Fitting a small helical binder to DapH2

A protein surface that mixes greasy side chains, charges and exposed backbone poses an awkward chemical problem. Covering the greasy parts is favorable, but every polar group that loses its water needs a new partner. This site on DapH2, an archaeal protein, offered such a mixture, spread mostly over strands and loops.

The target sequence, possibly one domain of the protein: MDRSGVWEILRTGGTVGRDTPGHEDYDRALNECIVKRLRYNTLPLTPEERKAALSDLLGYPVSENTKVVPPFHCDLGFNIKLGKNVLINYDCILLDTAEISVGDNTLIGPGTKIVTANHPHDAEKRRDWSVSGNPIKIEEDVWMGAGVVVIPGVTIGARSIIGAGSVVTKDVSPDTVVAGNPARIIRYL

The starting design, a minibinder of 66 residues: SKEELIEALLEKMDESADANSDEKEEIRNNPDLSPEEKRKKIAEVKARQKEEQKKQQKKLEEVKKA

A model of the two together, with the target as the first chain:
């Protein structure tokens, strides 16, 4: 999907600030997402209408049996890629400055936050709300418990289990159970 | 014992994940690299890490079977 230059900057790991050419396109996308997200979360939609609203928010036809339980929050929407038979439970926040991909059959517990956005380490550079992103990949058949936090750039390996309340700061190996802050391997499956 | 060997392998897997995370952090913070160079180097670390994970998983499966 080809977008203005601001999206190419974000896709390659660059930083977008208020002086970046095309920043107005980034602002517009944020505002458009607010409208779509509020409609998804607050209107009394039938199941069919809810699926259509979700597909509109994410920018593609959402796959069979995939369900996102409102309320759901994201800042762009169109960088979120959901596989088949995915469940995202209540009150999840997916900040999709960079791509968030969720593999088939993955279950994500309520109140989980998946955040791709970074801000500069230099405080002065943060004053214009400059942002960059590192993508997050959650592979297939993962079970994330309630209240998990995933930070930018993490890959969560297939069939892993992330204990409730965990803060995932590093890649998770397939077929393991991790828990804690920072999350560590507690068991092989 | 089997349980002790599994626990040791899991500890090595955590250590490997720490090392890979540290390497990626070093790349991200390297002022001499362009964003594109950082992206390529991080992709190389991720590819190597995926191969390491496959070998680790194979070893764990062998221990579980024994």

Every structure and outcome here reflects a computed view of the interface, and none was measured in a lab.

The binder's first helix lay against target residues Lys170, Asp171, Arg184, Ile185 and Arg187. Its second ran past the target's Glu139 and the loop around Pro174 to Tyr188 and Leu189. Each variant was built on and compared with the current lead, meaning the best design so far.

The first variant put leucine in place of Asn29, tyrosine in place of Lys50 and asparagine in place of Lys64. On the target, Asn29 had grazed His121, Lys50 had paired with Glu139 near the like charge of Lys137, and Lys64 had rested on Tyr188 while hydrogen bonding to the Leu189 backbone. Predicted binding was severely impaired, and no reliable pose emerged. Losing either lysine's contacts may have mattered, but the substitutions could not be judged separately.

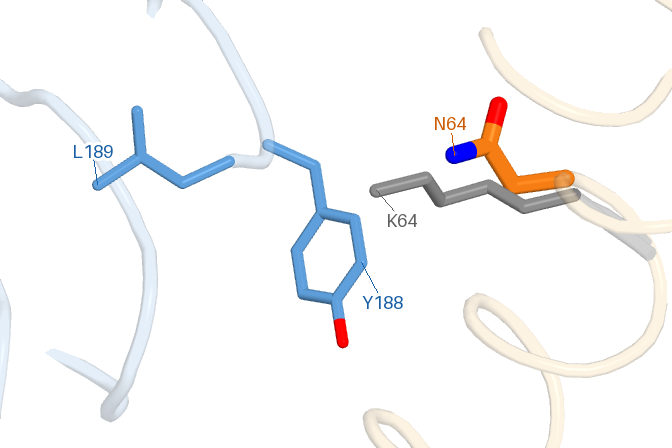
Asparagine in place of Lys64, overlaid on the earlier pose near target Tyr188 and Leu189, with the old side chain gray, the new one orange and target residues blue. In every panel, a dashed line is a polar contact in that particular model; the text follows the consensus of the predictions, so the two can differ.

Next came methionine in place of Pro35, which had brushed the target's Thr12. Predicted binding was essentially unchanged. Methionine settled against target Gly14, a contact that apparently added little.

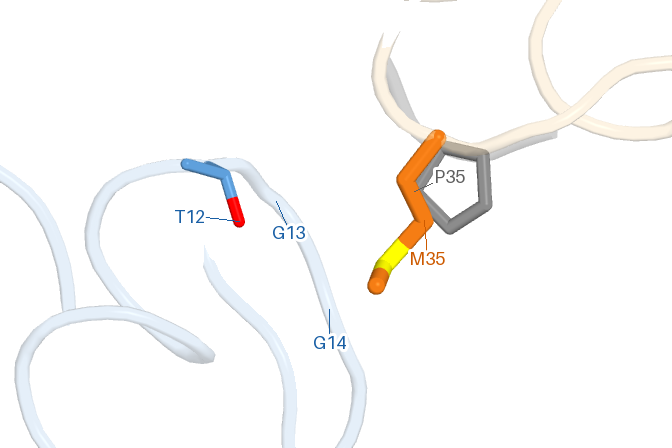
Methionine in place of Pro35, beside target Thr12, Gly13 and Gly14.

Tyrosine in place of Pro35 was then combined with serine in place of Lys46 and glycine in place of Gln57. The proline had skimmed target Thr12 and the lysine target Gly153, while the glutamine had hydrogen bonded to target Asp175. Modelled binding held level. Tyrosine covered target Thr12 through Gly14, serine made no lasting contact, and glycine just reached target Tyr188. Either the lost hydrogen bond was worth little, or gains and losses cancelled.

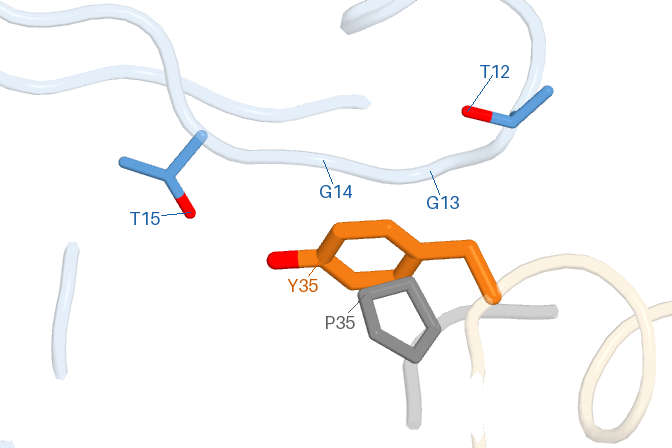
Tyrosine in place of Pro35, with target Thr12 through Thr15.

Another variant carried alanine in place of Leu10, leucine in place of Met13 and tyrosine in place of Asp18. Leu10 had pressed against target Ile185 and Arg187, Met13 had shared Ile185, and Asp18 had formed salt bridges with target Lys170 and Arg184. The combination was predicted to impair binding greatly and could not be placed with confidence. It probably disturbed both hydrophobic packing and charge pairing.

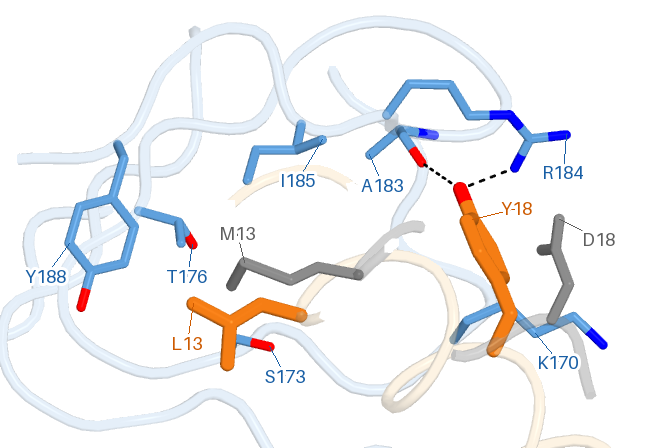
Tyrosine in place of Asp18 and leucine in place of Met13, near target Lys170, Arg184 and Ile185.

Asparagine in place of Asp14 came with isoleucine in place of Ala17 and glutamate in place of Gln49. Asp14 had lain against target Arg184 and Ile185, hydrogen bonding to the latter's backbone. Ala17 had lightly touched target Lys170 and Asp171, and Gln49 had leaned on that aspartate. The prediction for binding stayed about the same. Asparagine kept the backbone bond and isoleucine met target Lys170 and Ile185, but glutamate put a negative charge beside Asp171. Elsewhere, binder Pro35 gained contact with target Gly14, and binder Lys46 hydrogen bonded to target Gly153 and Thr155. Repulsion may have offset these gains.

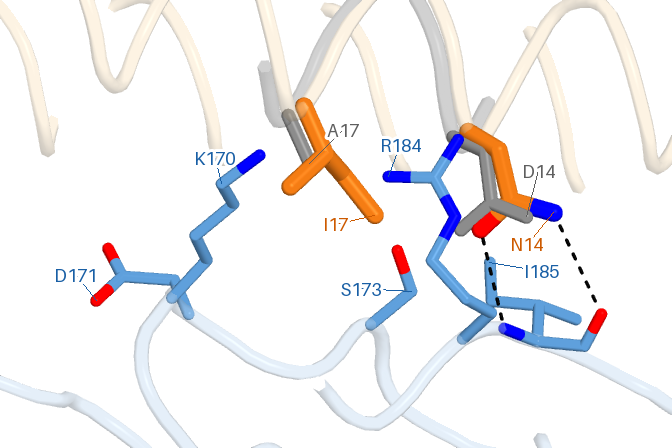
Asparagine in place of Asp14 and isoleucine in place of Ala17, near target Lys170, Arg184 and Ile185.

The next set was threonine in place of Ser21, glutamate in place of Gln53 and glycine in place of Leu60. On the target, Ser21 had grazed Thr169 and Lys170, Gln53 had fitted against Ser173 and Pro174, and Leu60 had covered Tyr188. Computed binding was heavily impaired, leaving no trustworthy pose. Glycine removes a packing surface and tends to loosen helices, though either companion could also have contributed.

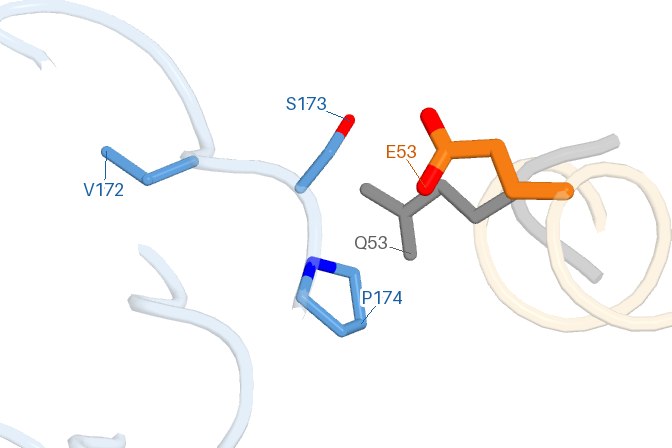
Glutamate in place of Gln53, overlaid on the earlier pose by target Val172, Ser173 and Pro174.

Arginine in place of Asp14 changed only the residue bonded to the target's Ile185 backbone. This was predicted to impair binding sharply, and the pose became uncertain. Since asparagine had been tolerated, the likely trouble was arginine's length and its positive charge near target Arg184.

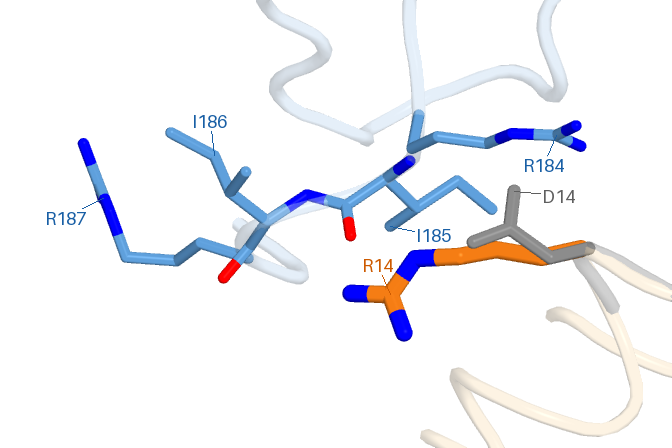
Arginine in place of Asp14, overlaid on the earlier pose along target Arg184 through Arg187.

Aspartate in place of Ser21 altered a residue in faint contact with target Thr169 and Lys170. A large impairment of predicted binding followed, with no dependable placement. Serine's slight contacts did not explain this, although the new charge may have been repelled by target Asp171.

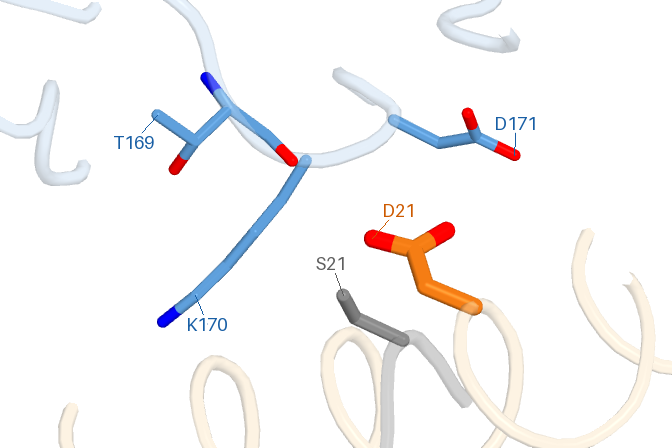
Aspartate in place of Ser21, near target Thr169, Lys170 and Asp171.

Phenylalanine in place of Met13 exchanged one hydrophobic residue for another against target Ile185. It strongly impaired modelled binding, and no convincing complex formed. A rigid ring perhaps could not fit where flexible methionine had.

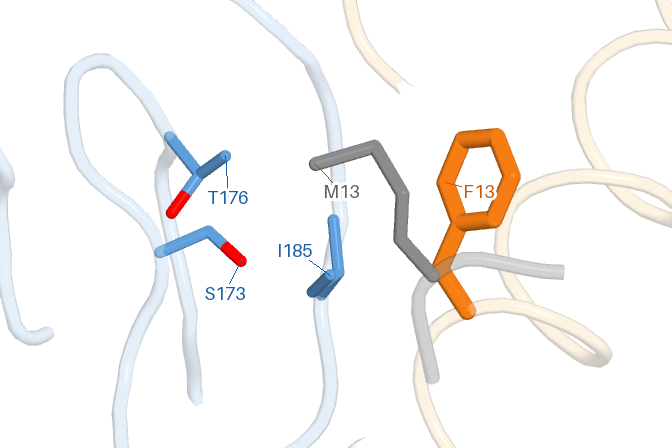
Phenylalanine in place of Met13, with target Ser173, Thr176 and Ile185.

Tyrosine in place of Lys50 returned, alongside serine in place of Gln53 and glycine in place of Gln57. The old residues had respectively engaged the target's Glu139, its Ser173 and Pro174, and its Asp175. Binding was predicted to be badly impaired, with the pose unresolved. Because Gly57 had been tolerated in another combination, the substitutions at 50 and 53 were the likelier causes.

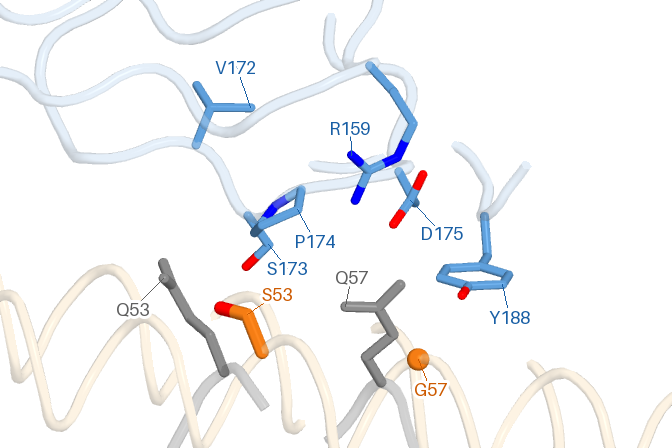
Serine in place of Gln53 and glycine in place of Gln57, near target Ser173, Pro174, Asp175 and Tyr188.

Asparagine in place of Pro35 revisited the light contact with target Thr12. It was predicted to improve binding, and this variant became the current lead. Asparagine only skimmed target Thr12, Gly13 and Gly14, so contacts did not explain the gain. Methionine and tyrosine had also removed the proline without benefit, suggesting that a small polar residue suited this spot.

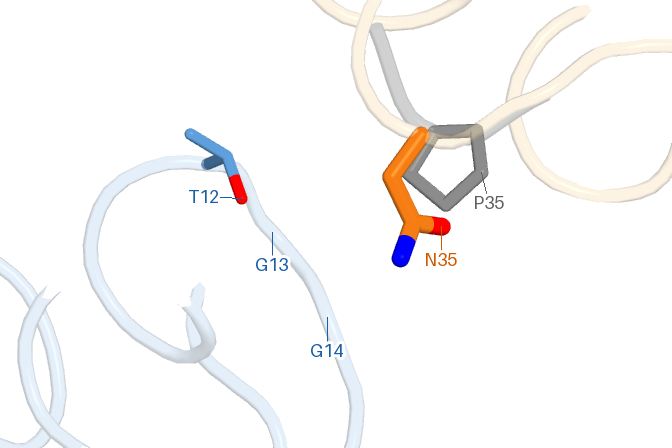
Asparagine in place of Pro35, beside target Thr12, Gly13 and Gly14.

With Asn35 carried forward, tyrosine was tried in place of Leu10, the neighbor of target Ile185 and Arg187. The substitution impaired predicted binding. Tyrosine instead lay against target Asp175 and Tyr188 and hydrogen bonded to the Leu189 backbone. Binder Lys64 lost its own bond there, while target Lys170 lost the salt bridge from binder Asp14 and the packing from binder Ala17 present in the current lead. The larger ring seemed to have shifted the binder.

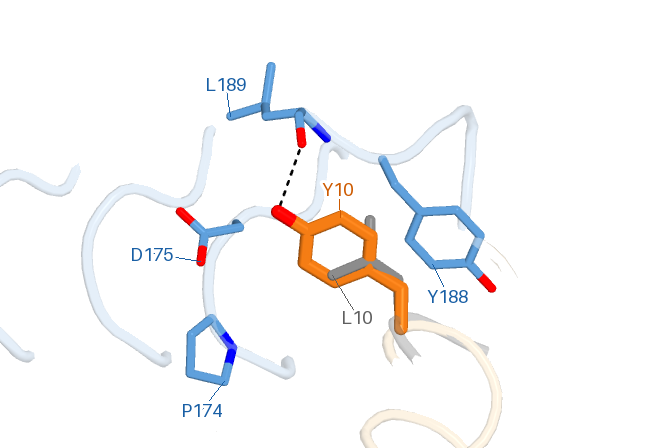
Tyrosine in place of Leu10, with the old binder overlaid on the new pose near target Asp175, Tyr188 and Leu189.

Lysine in place of Glu36 reversed a charge that had no persistent target partner. It made no appreciable difference to computed binding. The lysine also stayed free of the target, which probably explained the indifference, although binder Gln57 gained a hydrogen bond to the target's Pro174 backbone.

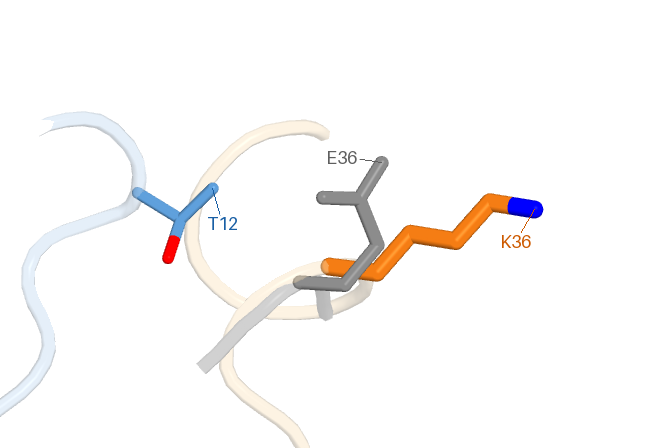
Lysine in place of Glu36, shown with target Thr12.

Histidine went in place of Gln57, which in the current lead had bonded to target Asp175 and rested on Tyr188. Expected binding remained much as before. Histidine hydrogen bonded to that tyrosine, plausibly an even trade.

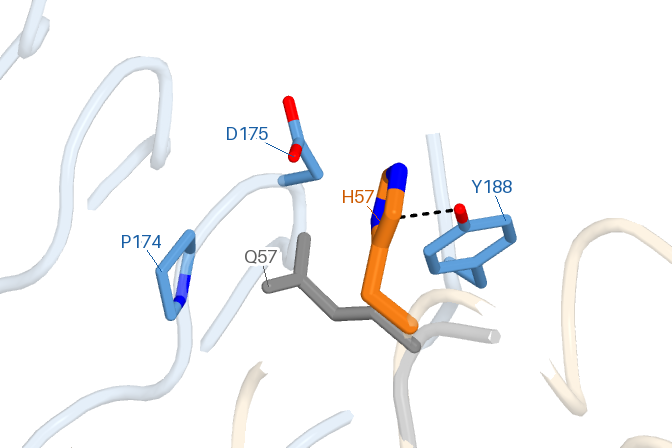
Histidine in place of Gln57, near target Pro174, Asp175 and Tyr188.

Lysine in place of Asp18 reversed the charge paired with target Lys170 and Arg184. The variant was predicted to impair binding severely and had no credible pose. Attraction to those basic residues had presumably become repulsion.

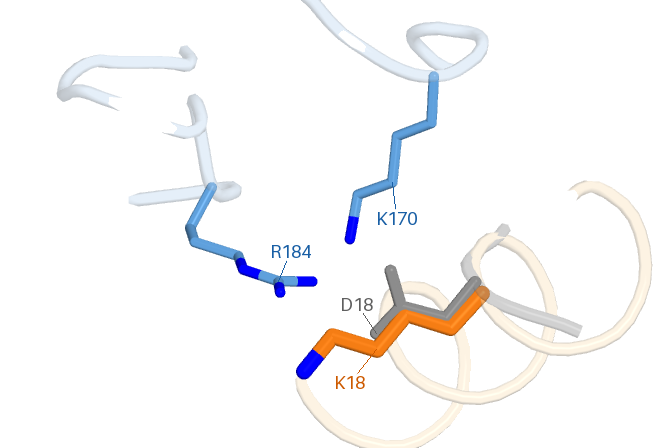
Lysine in place of Asp18, overlaid on the earlier pose by target Lys170 and Arg184.

Methionine in place of Lys24 was joined by serine in place of Gln57 and arginine in place of Lys64. On the target, Lys24 had formed a salt bridge with Asp171, Gln57 had touched Asp175 and Tyr188, and Lys64 had engaged Tyr188 and Leu189. Together they were predicted to improve binding greatly, and all were kept. Met24 and Ser57 made only glancing contact, while Arg64 lay on target Tyr188 and hydrogen bonded to its backbone and that of Leu189. Binder Lys46 now paired with target Asp171 and bonded to Thr155 and the Gly153 backbone. Removing Lys24 may have freed Asp171 for this partnership, and arginine's broad tip may have suited the backbone, but no substitution was tested alone.

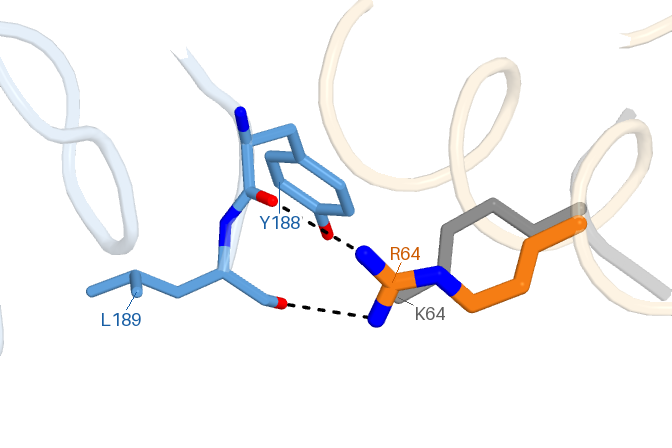
Arginine in place of Lys64, with target Tyr188 and Leu189.

That variant was the best overall, with a confidently modelled interface and predicted binding far better than at the start. It carried Met24, Asn35, Ser57 and Arg64.

The final sequence: SKEELIEALLEKMDESADANSDEMEEIRNNPDLSNEEKRKKIAEVKARQKEEQKKQSKKLEEVRKA

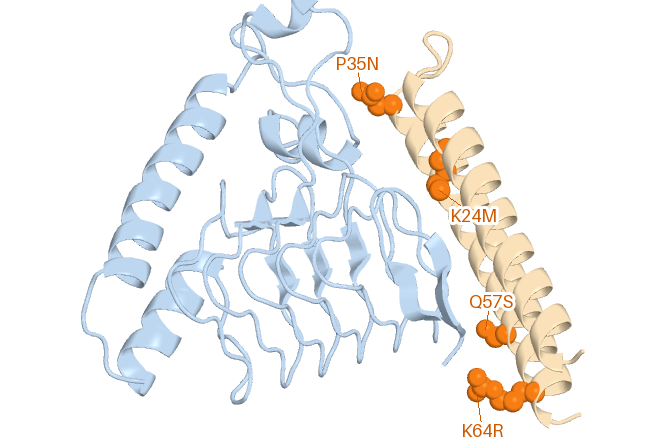
The whole final complex, with the target pale blue, the binder pale orange and side chains that differ from the start as orange spheres.

The predictions favored a first helix with nonaromatic hydrophobic residues, Leu10 and Met13, against target Ile185. They also favored a short polar residue at binder position 14 to bond to that strand's backbone, and an acid at 18 facing target Lys170 and Arg184. On the second helix, the preferred design set Lys46 and Gln49 against target Asp171, Gln53 against target Ser173 and Pro174, and Leu60, Glu61 and Arg64 around target Tyr188, though their individual worth was not isolated. Asparagine did best at binder position 35, while 36 and 57 appeared tolerant.

The predictions argued against aromatic rings at binder positions 10 and 13, positive charges at 14 and 18, and aspartate at 21. Less directly, they discouraged giving up the binder's Lys50, Gln53 or Leu60.